# Side-chain replacements in a nanobody designed against a Maf-like protein

The target was a Maf-like protein, or possibly one domain of it, with this sequence: MKIMILGSMSFSKEMMAAKAELERLGHVVNLPCDIDLHLGDNNLIDDLEKDLEHCKENQILRRCFNLLSESDAVLLLNYPKNRIDGYVGTSSLMELGIAYHLNKKIFIMNQIPDARTHRWAHEINVMEPVIINKNLNLIK

The binder was a 116-residue nanobody (VHH) that began as: QVQLQESGGGLVQAGGSLRLSCVASGRSLSDNIKVWFRQAPGKERKFVAAIVGDTILYAESVKGRFTISRDNAKNTVHLQMNSLKPEDTAVYYCHSYDIEDFKHYWGKGTQVTVSS

The predicted pose of the binder on its target:
């Protein structure tokens, strides 16, 4: 199956590991287009103006949406971030909405938080994702 | 506890080659993500190459010139550096990251100097 990995670029090393294991299981896996810029200690996420220029000049958003549209499924990596277990950022939420619209299979690595504490989790629940709880063999 | 030790740095003329090695001691790190970073004087530490399983990524500035590889039996990761340029001059650091425990291990670095 062709899988697009989604998530905060804070999880870039985890994305590499997930790709390696999913490919060992026989999948074709795409990472975010600019992941190599986020594997260093110098992270573009911390400089919004520089990140905006980078994303506009290199058409990162369109390239990522094109990869998503070519995929059979998405796997969202929602590790702990900002003191939230199961963290999902705004760009990932936008990508999940597009995946849902295009009828892609939606897999999520970990439990998402209670919607009463994090309203955005309600929107994800509406999309009826499969929570895999770190079991990559559930991705079929 | 795990210790990482880099070797293979030195002085080389532009266009030359070096092969860096990073040996881990303590316990096997074969399932960890192995990363080479470099830091030029007065600059931030930057990503060079990473390997986990059969998955490899390179920084754009080194693609086609550098090759990362590993030898799990010797608990070692290598960086073959070809067609070296003066801008490759830096201290090169070996890094290992355990995604299960979120533990980071760093080597002390090895100096690479490329003269024109």
């Amino acid at each position: 199956m062709k899988i697009m990995i989604l998530g905060s670029m804070s999880f870039s090393k985890e994305m590499m590991a997930a790709k390696a294991e999913l490919e060992r299981l026989g999948h074709v896996v795409n990472l975010p287009c600019d992941i190599d810029l986020h594997l260093g200690d110098n992270n573009l996420i911390d400089d919004l103006e520089k990140d905006l220029e980078h994303c506009k000049e290199n058409q990162i958003l369109r390239r990522c949406f094109n990869l998503l549209s070519e995929s059979d499924a998405v796997l969202l990596l929602n590790y702990p971030k900002n003191r939230i277990d199961g963290y999902v950022g705004t760009s990932s939420l936008m990508e999940l909405g597009i995946a849902y619209h295009l009828n892609k299979k939606i897999f999520i690595m970990n439990q998402i938080p209670d919607a009463r504490t994090h309203r955005w989790a309600h929107e994800i629940n509406v999309m009826e994702p499969v929570i895999i709880n770190k079991n990559l063999n559930l991705i079929k | 506890q795990v210790q990482l030790q880099e070797s293979g740095g030195g002085l080389v003329q532009a266009g030359g080659s070096l092969r860096l090695s990073c040996v881990a001691s303590g316990r096997s790190l074969s399932d960890n993500i192995k990363v080479w970073f470099r830091q030029a004087p007065g600059k931030e530490r930057k990503f060079v190459a990473a390997i986990v399983g059969d998955t490899i990524l390179y920084a754009e500035s080194v693609k086609g010139r550098f090759t990362i590889s590993r030898d799990n039996a010797k608990n070692t990761v290598h960086l073959q550096m070809n067609s070296l340029k003066p801008e490759d001059t830096a201290v090169y650091y070996c890094h290992s990251y355990d995604i299960e425990d979120f533990k980071h291990y760093w080597g002390k670095g090895t100096q690479v100097t490329v003269s024109s």

The target site comprised a helical stretch from K13 to E23, a mix of loop and helix from L31 to N42, and K50 on another helix. Numbering is sequential along each chain and follows no antibody scheme. All structures and binding effects described here were computed, and none was measured. Each variant was built on the baseline, the best design up to that point.

## CDR2 and CDR3 positions

The first variant, Y58E in CDR2 with Y97D and F102V in CDR3, was predicted to weaken binding. Neither it nor the starting design could be placed reliably on the target, so contacts could not explain the cost of replacing these aromatic residues. The starting design remained the baseline.

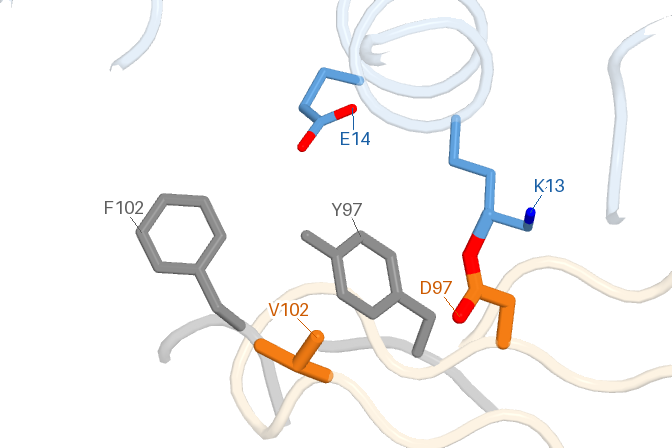
Y97D and F102V near target K13 and E14, with old side chains in gray, new ones in orange and target residues in blue. In every panel, a dashed line is a polar contact in that particular model; a bond that most other predictions lack is treated as absent in the text.

T55V, in CDR2, came out ahead in the prediction and became the baseline. The nanobody now took a defined position, with V55 against target K19 and A20. Valine resembles threonine in shape but has a methyl in place of the hydroxyl, which probably suited alanine and the hydrocarbon stem of lysine.

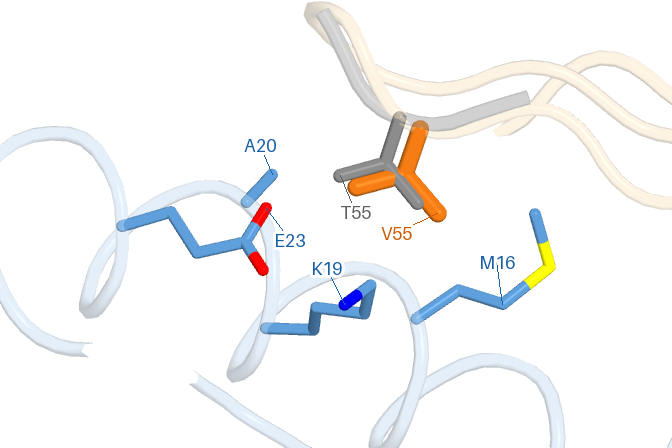
T55V beside target M16, K19, A20 and E23.

With I51V, V55R and Y97F, predicted binding was greatly reduced, and no reliable complex remained. In the baseline, binder I51 only grazed target M16, whereas Y97 lay against target K13 and E14 and hydrogen-bonded to E14. Losing the tyrosine hydroxyl or bringing arginine's positive charge near target K19 could each have been responsible.

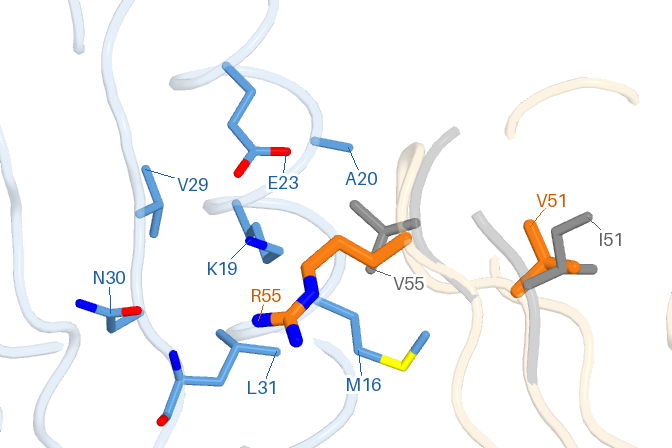
V55R and I51V laid onto the earlier design's pose, near target M16, K19, A20 and E23.

A50V underperformed in silico and was dropped. Alanine had rested against target M16, while valine only brushed M16 and L39. Although binder V55 gained contact with target M16, and binder L57 with target D36, the branched side chain may have fitted less well where a single methyl had sufficed.

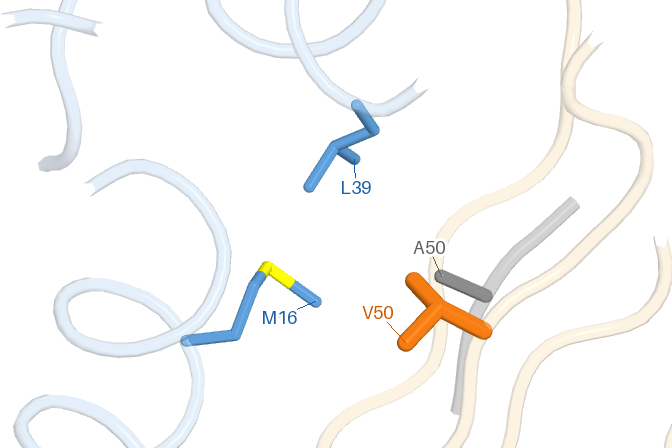
A50V with target M16 and L39.

## The CDR loops along the target helix

Together, I33V, V52Y and G53R were predicted to strengthen binding, and all were kept. Binder position 33, in CDR1, stayed against target K13. Where V52 had met only target M16, tyrosine covered M16, A17 and A20, a nonpolar patch plausibly suited to a broad ring. Glycine had made no lasting contact, but R53 leaned on target A20 and formed a salt bridge with E21.

Elsewhere, framework E44 gained a salt bridge to target K50, while binder V55 and L57 reached target M16 and L31, respectively. The benefit could not be assigned to any one replacement.

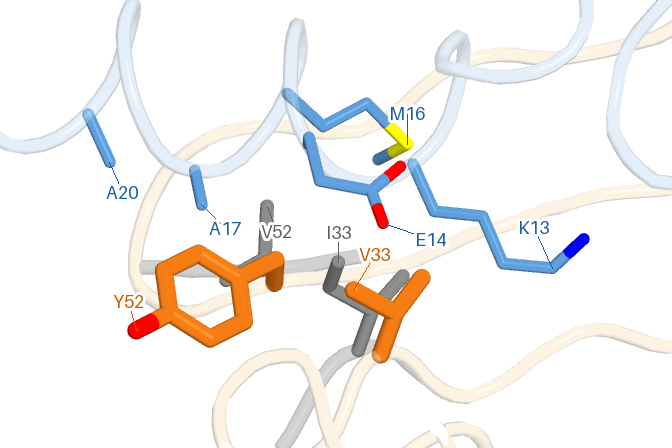
V52Y and I33V with target K13, E14, M16, A17 and A20.

L29S with I99L outperformed the baseline in silico and replaced it. Binder position 29 had no persistent target contact in either form, while position 99 shifted from target A17 to E14. Binder L57 lost contact with target I35, and binder R53 came near the like charge of target R24, so the contacts offered no clear reason for the gain.

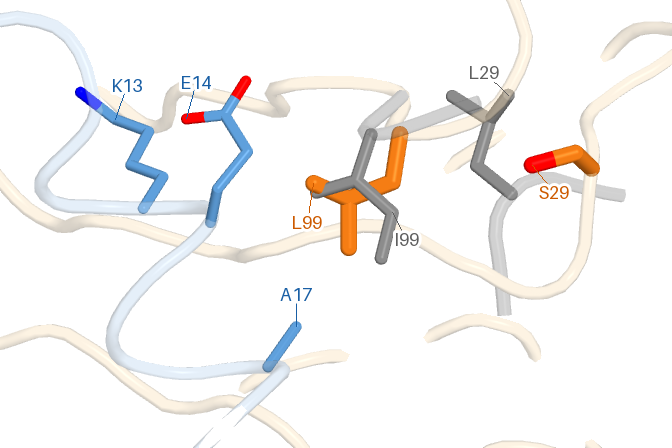
I99L and L29S, shown with target K13, E14 and A17.

The combination of Y52T, D54N and Y97L fell far behind in the prediction, with no dependable placement. Binder D54 had merely skimmed target A20, so the likelier causes were the lost tyrosines: Y52 over the nonpolar patch, and Y97 with its hydrogen bond to target E14.

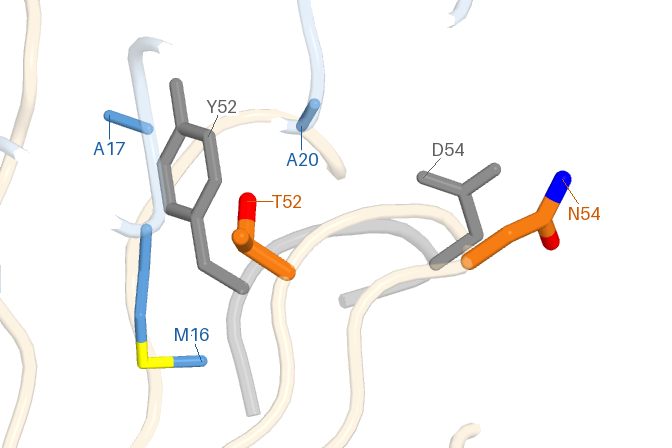
Y52T and D54N near target M16, A17 and A20.

Y97L, L99P and F102G were predicted to weaken binding sharply, and the complex was again undefined. All three original side chains had touched target E14, although F102 did so only lightly. Leucine's side chain cannot hydrogen-bond, and proline and glycine may also have altered the shape of CDR3. The baseline was retained.

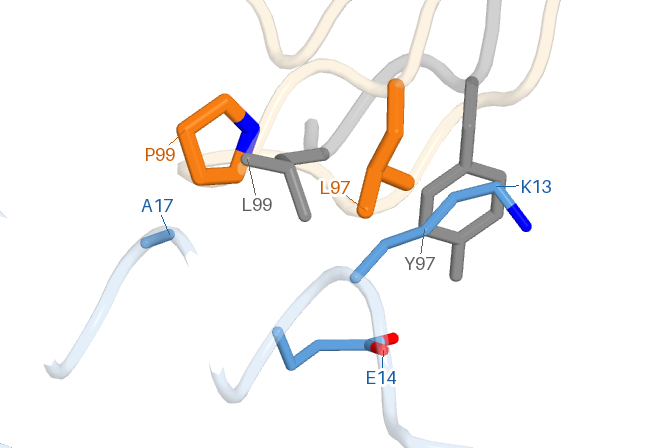
Y97L and L99P near target K13, E14 and A17.

With D54T, F102K and K103E, predicted binding was improved, giving a new baseline. Binder K102 formed a salt bridge with target E14, which phenylalanine had scarcely reached, and binder L99 added contact with target A17. T54 lightly touched target A20 and E23, while position 103 still had no steady partner. The new charge pair was a plausible contributor, though it was not tested alone.

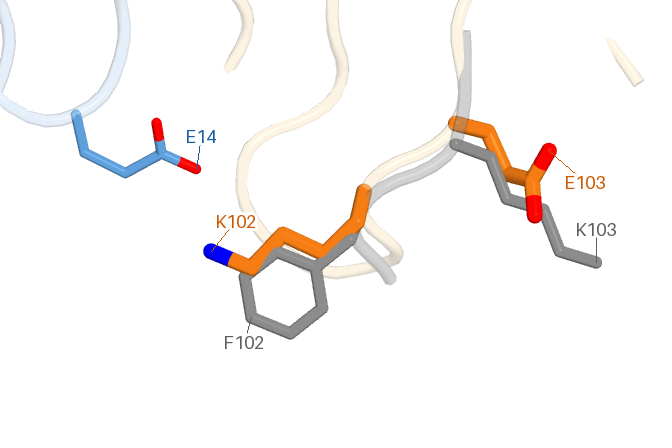
F102K and K103E, shown with target E14.

## The nonpolar patch and its charged borders

A variant carrying A50F, Y52K and V55L underperformed heavily in silico and could not be positioned reliably. Binder A50, Y52 and V55 had all converged on target M16. Extra bulk at 50 and 55 may have crowded this cluster, and lysine would have brought a charge to a nonpolar surface.

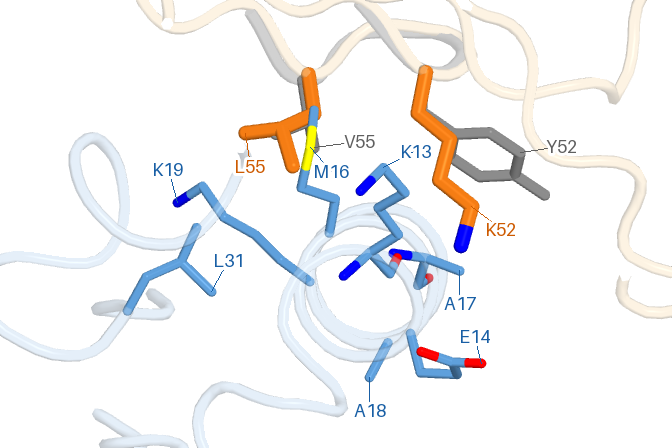
V55L and Y52K laid onto the earlier design's pose, with target residues including M16, A17, K19 and L31.

R53T with Y97H came out far behind in the prediction. T53 lost the salt bridge to target E21 and only grazed A20. H97 stayed against target K13 but lost both the packing and the hydrogen bond with E14, and binder L99 parted from target E14 and A17. The shorter histidine may have loosened CDR3, though its effect was not separated from that of R53T.

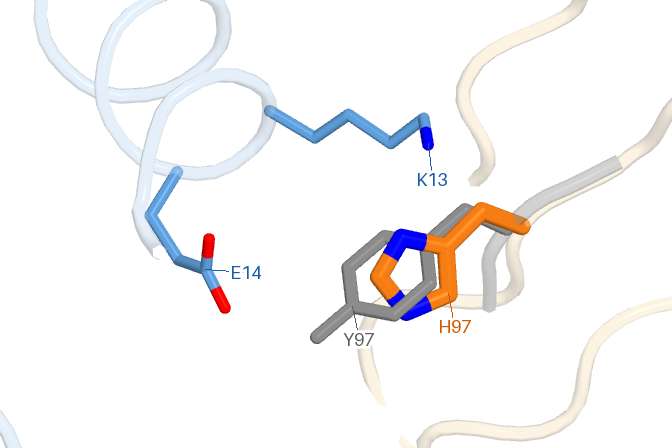
Y97H beside target K13 and E14.

Y52F, H95W and L99Y greatly reduced predicted binding, leaving no trustworthy arrangement of the two proteins. Binder H95 had lightly touched target K13, and L99 had rested on target E14 and A17. Larger rings may not have fitted there, but a role for the hydroxyl of binder Y52 could not be excluded.

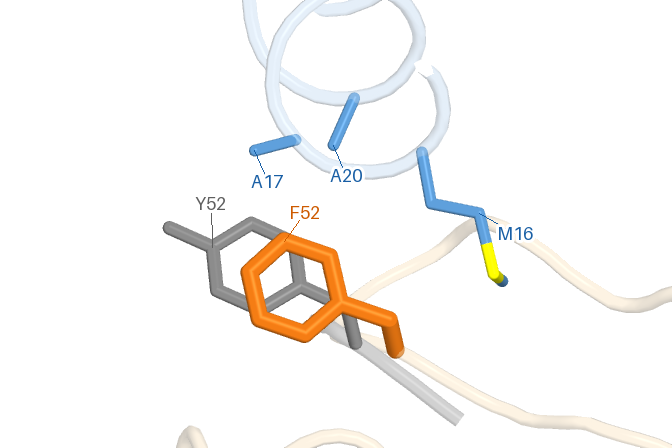
Y52F near target M16, A17 and A20.

After I51V, R53Y and H95Q, predicted binding was essentially unchanged, and the baseline stood. Binder position 51 remained in marginal contact with target M16. Y53 gave up the salt bridge to target E21 and most contact with A20, while Q95 gained a hydrogen bond to target K13. Either these changes offset each other or neither mattered much.

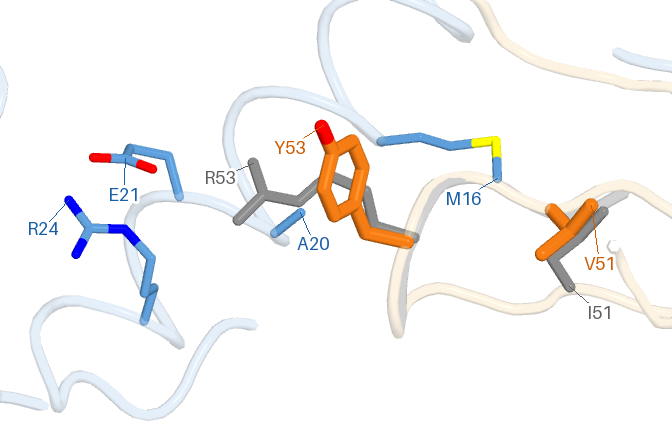
R53Y and I51V with target M16, A20, E21 and R24.

D101T came out about level in the prediction and was not adopted. Neither side chain held a contact with the target, which probably explained why removing the charge had little effect.

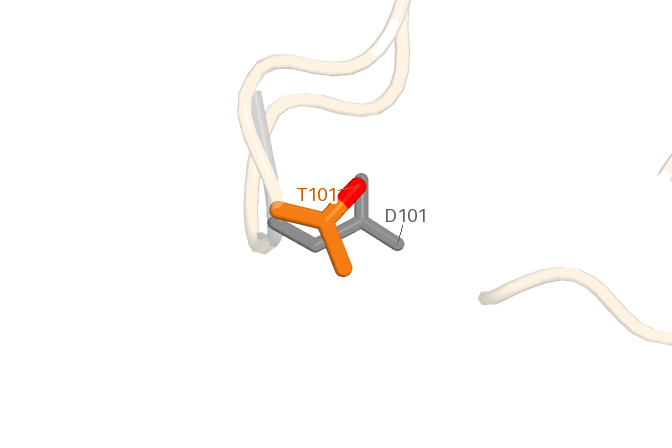
D101T, with no target residue close enough to be drawn.

## CDR2 around target M16 and A20

Y52S alone was predicted to weaken binding severely, and the nanobody no longer had a well-defined position. Small, polar serine presumably could not cover target M16, A17 and A20 as the ring had. This variant isolated position 52 and showed that a hydroxyl by itself was no substitute for tyrosine.

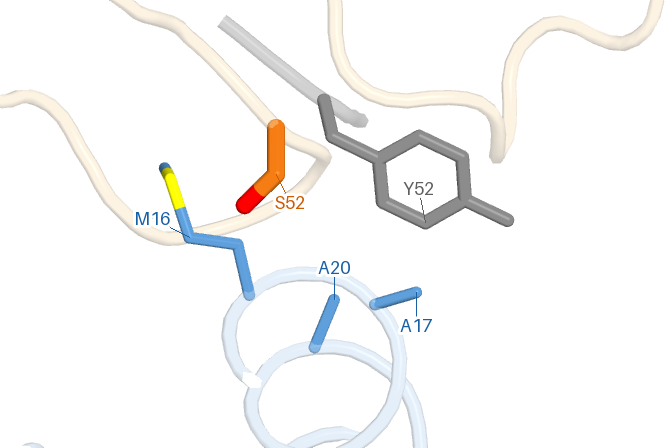
Y52S near target M16, A17 and A20.

Y52L, V55D and L57M underperformed by a wide margin in silico, without a reliable complex. The original residues had all shared target M16, with binder V55 also meeting target K19 and A20, and binder L57 meeting target L31 and L39. Aspartate may have been too polar for this surface despite the nearby lysine, consistent with valine's advantage over threonine, but the other replacements could also have contributed.

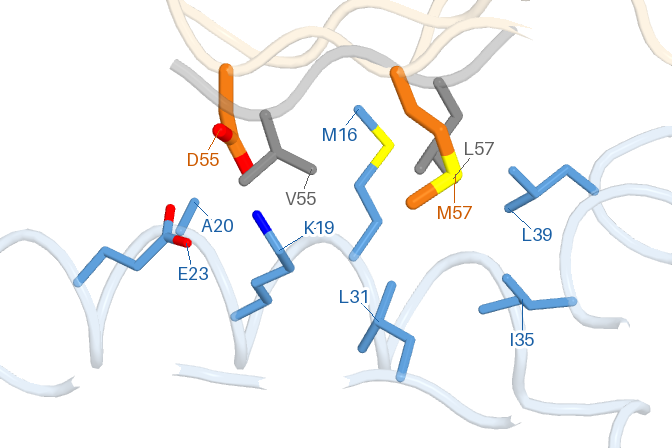
L57M and V55D with target residues including M16, K19, A20, L31 and L39.

With I51V, Y52L and T54N, predicted binding was reduced, and the baseline was kept. Binder L52 held on to target M16 and A17 but did not reach A20. Positions 51 and 54 remained peripheral, with N54 losing a faint contact to target E23. Incomplete coverage of the nonpolar patch was a likely explanation, although the leucine was not tested alone.

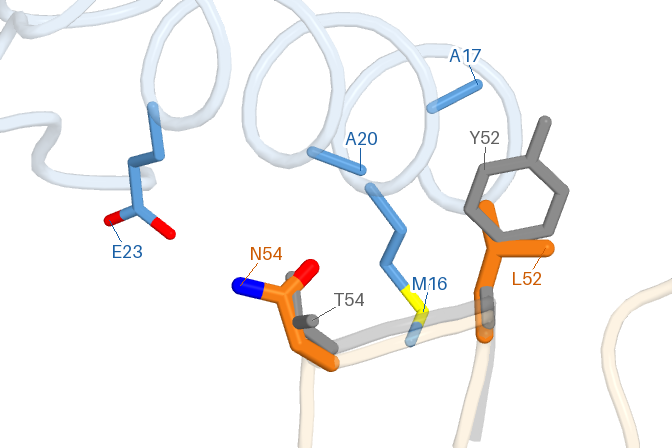
Y52L and T54N with target M16, A17, A20 and E23.

## The interface as a whole

The best design came out far ahead of the start in the prediction and had a confidently modelled interface. It carried L29S, I33V, V52Y, G53R, D54T, T55V, I99L, F102K and K103E.

Its sequence was: QVQLQESGGGLVQAGGSLRLSCVASGRSSSDNVKVWFRQAPGKERKFVAAIYRTVILYAESVKGRFTISRDNAKNTVHLQMNSLKPEDTAVYYCHSYDLEDKEHYWGKGTQVTVSS

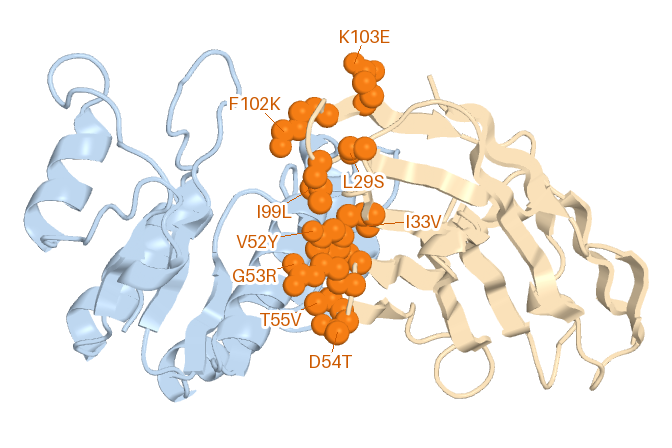
The final complex, with the target in pale blue, the binder in pale orange and side chains that differ from the start as orange spheres.

The predictions favored a nonpolar CDR2 surface around target M16, A17 and A20, with a broad tyrosine ring at binder position 52, a compact valine at 55 and a small alanine at 50. Binder V33 and L57 also met target M16. Framework F37 and F47 extended the packing around target L39, and framework E44 made polar links to target N42 and K50, although these three binder positions were never varied.

At target K13 and E14, the favored design offered a hydrogen-bonding tyrosine at 97, supported by leucine at 99 and a positive lysine at 102. Binder R53 paired with target E21 but could be exchanged in one combination without a net predicted cost. The predictions argued against a small polar residue at 52, polarity at 55 and extra bulk at 50. They also favored keeping Y97, since every variant that replaced it fell behind, though always in the company of other replacements.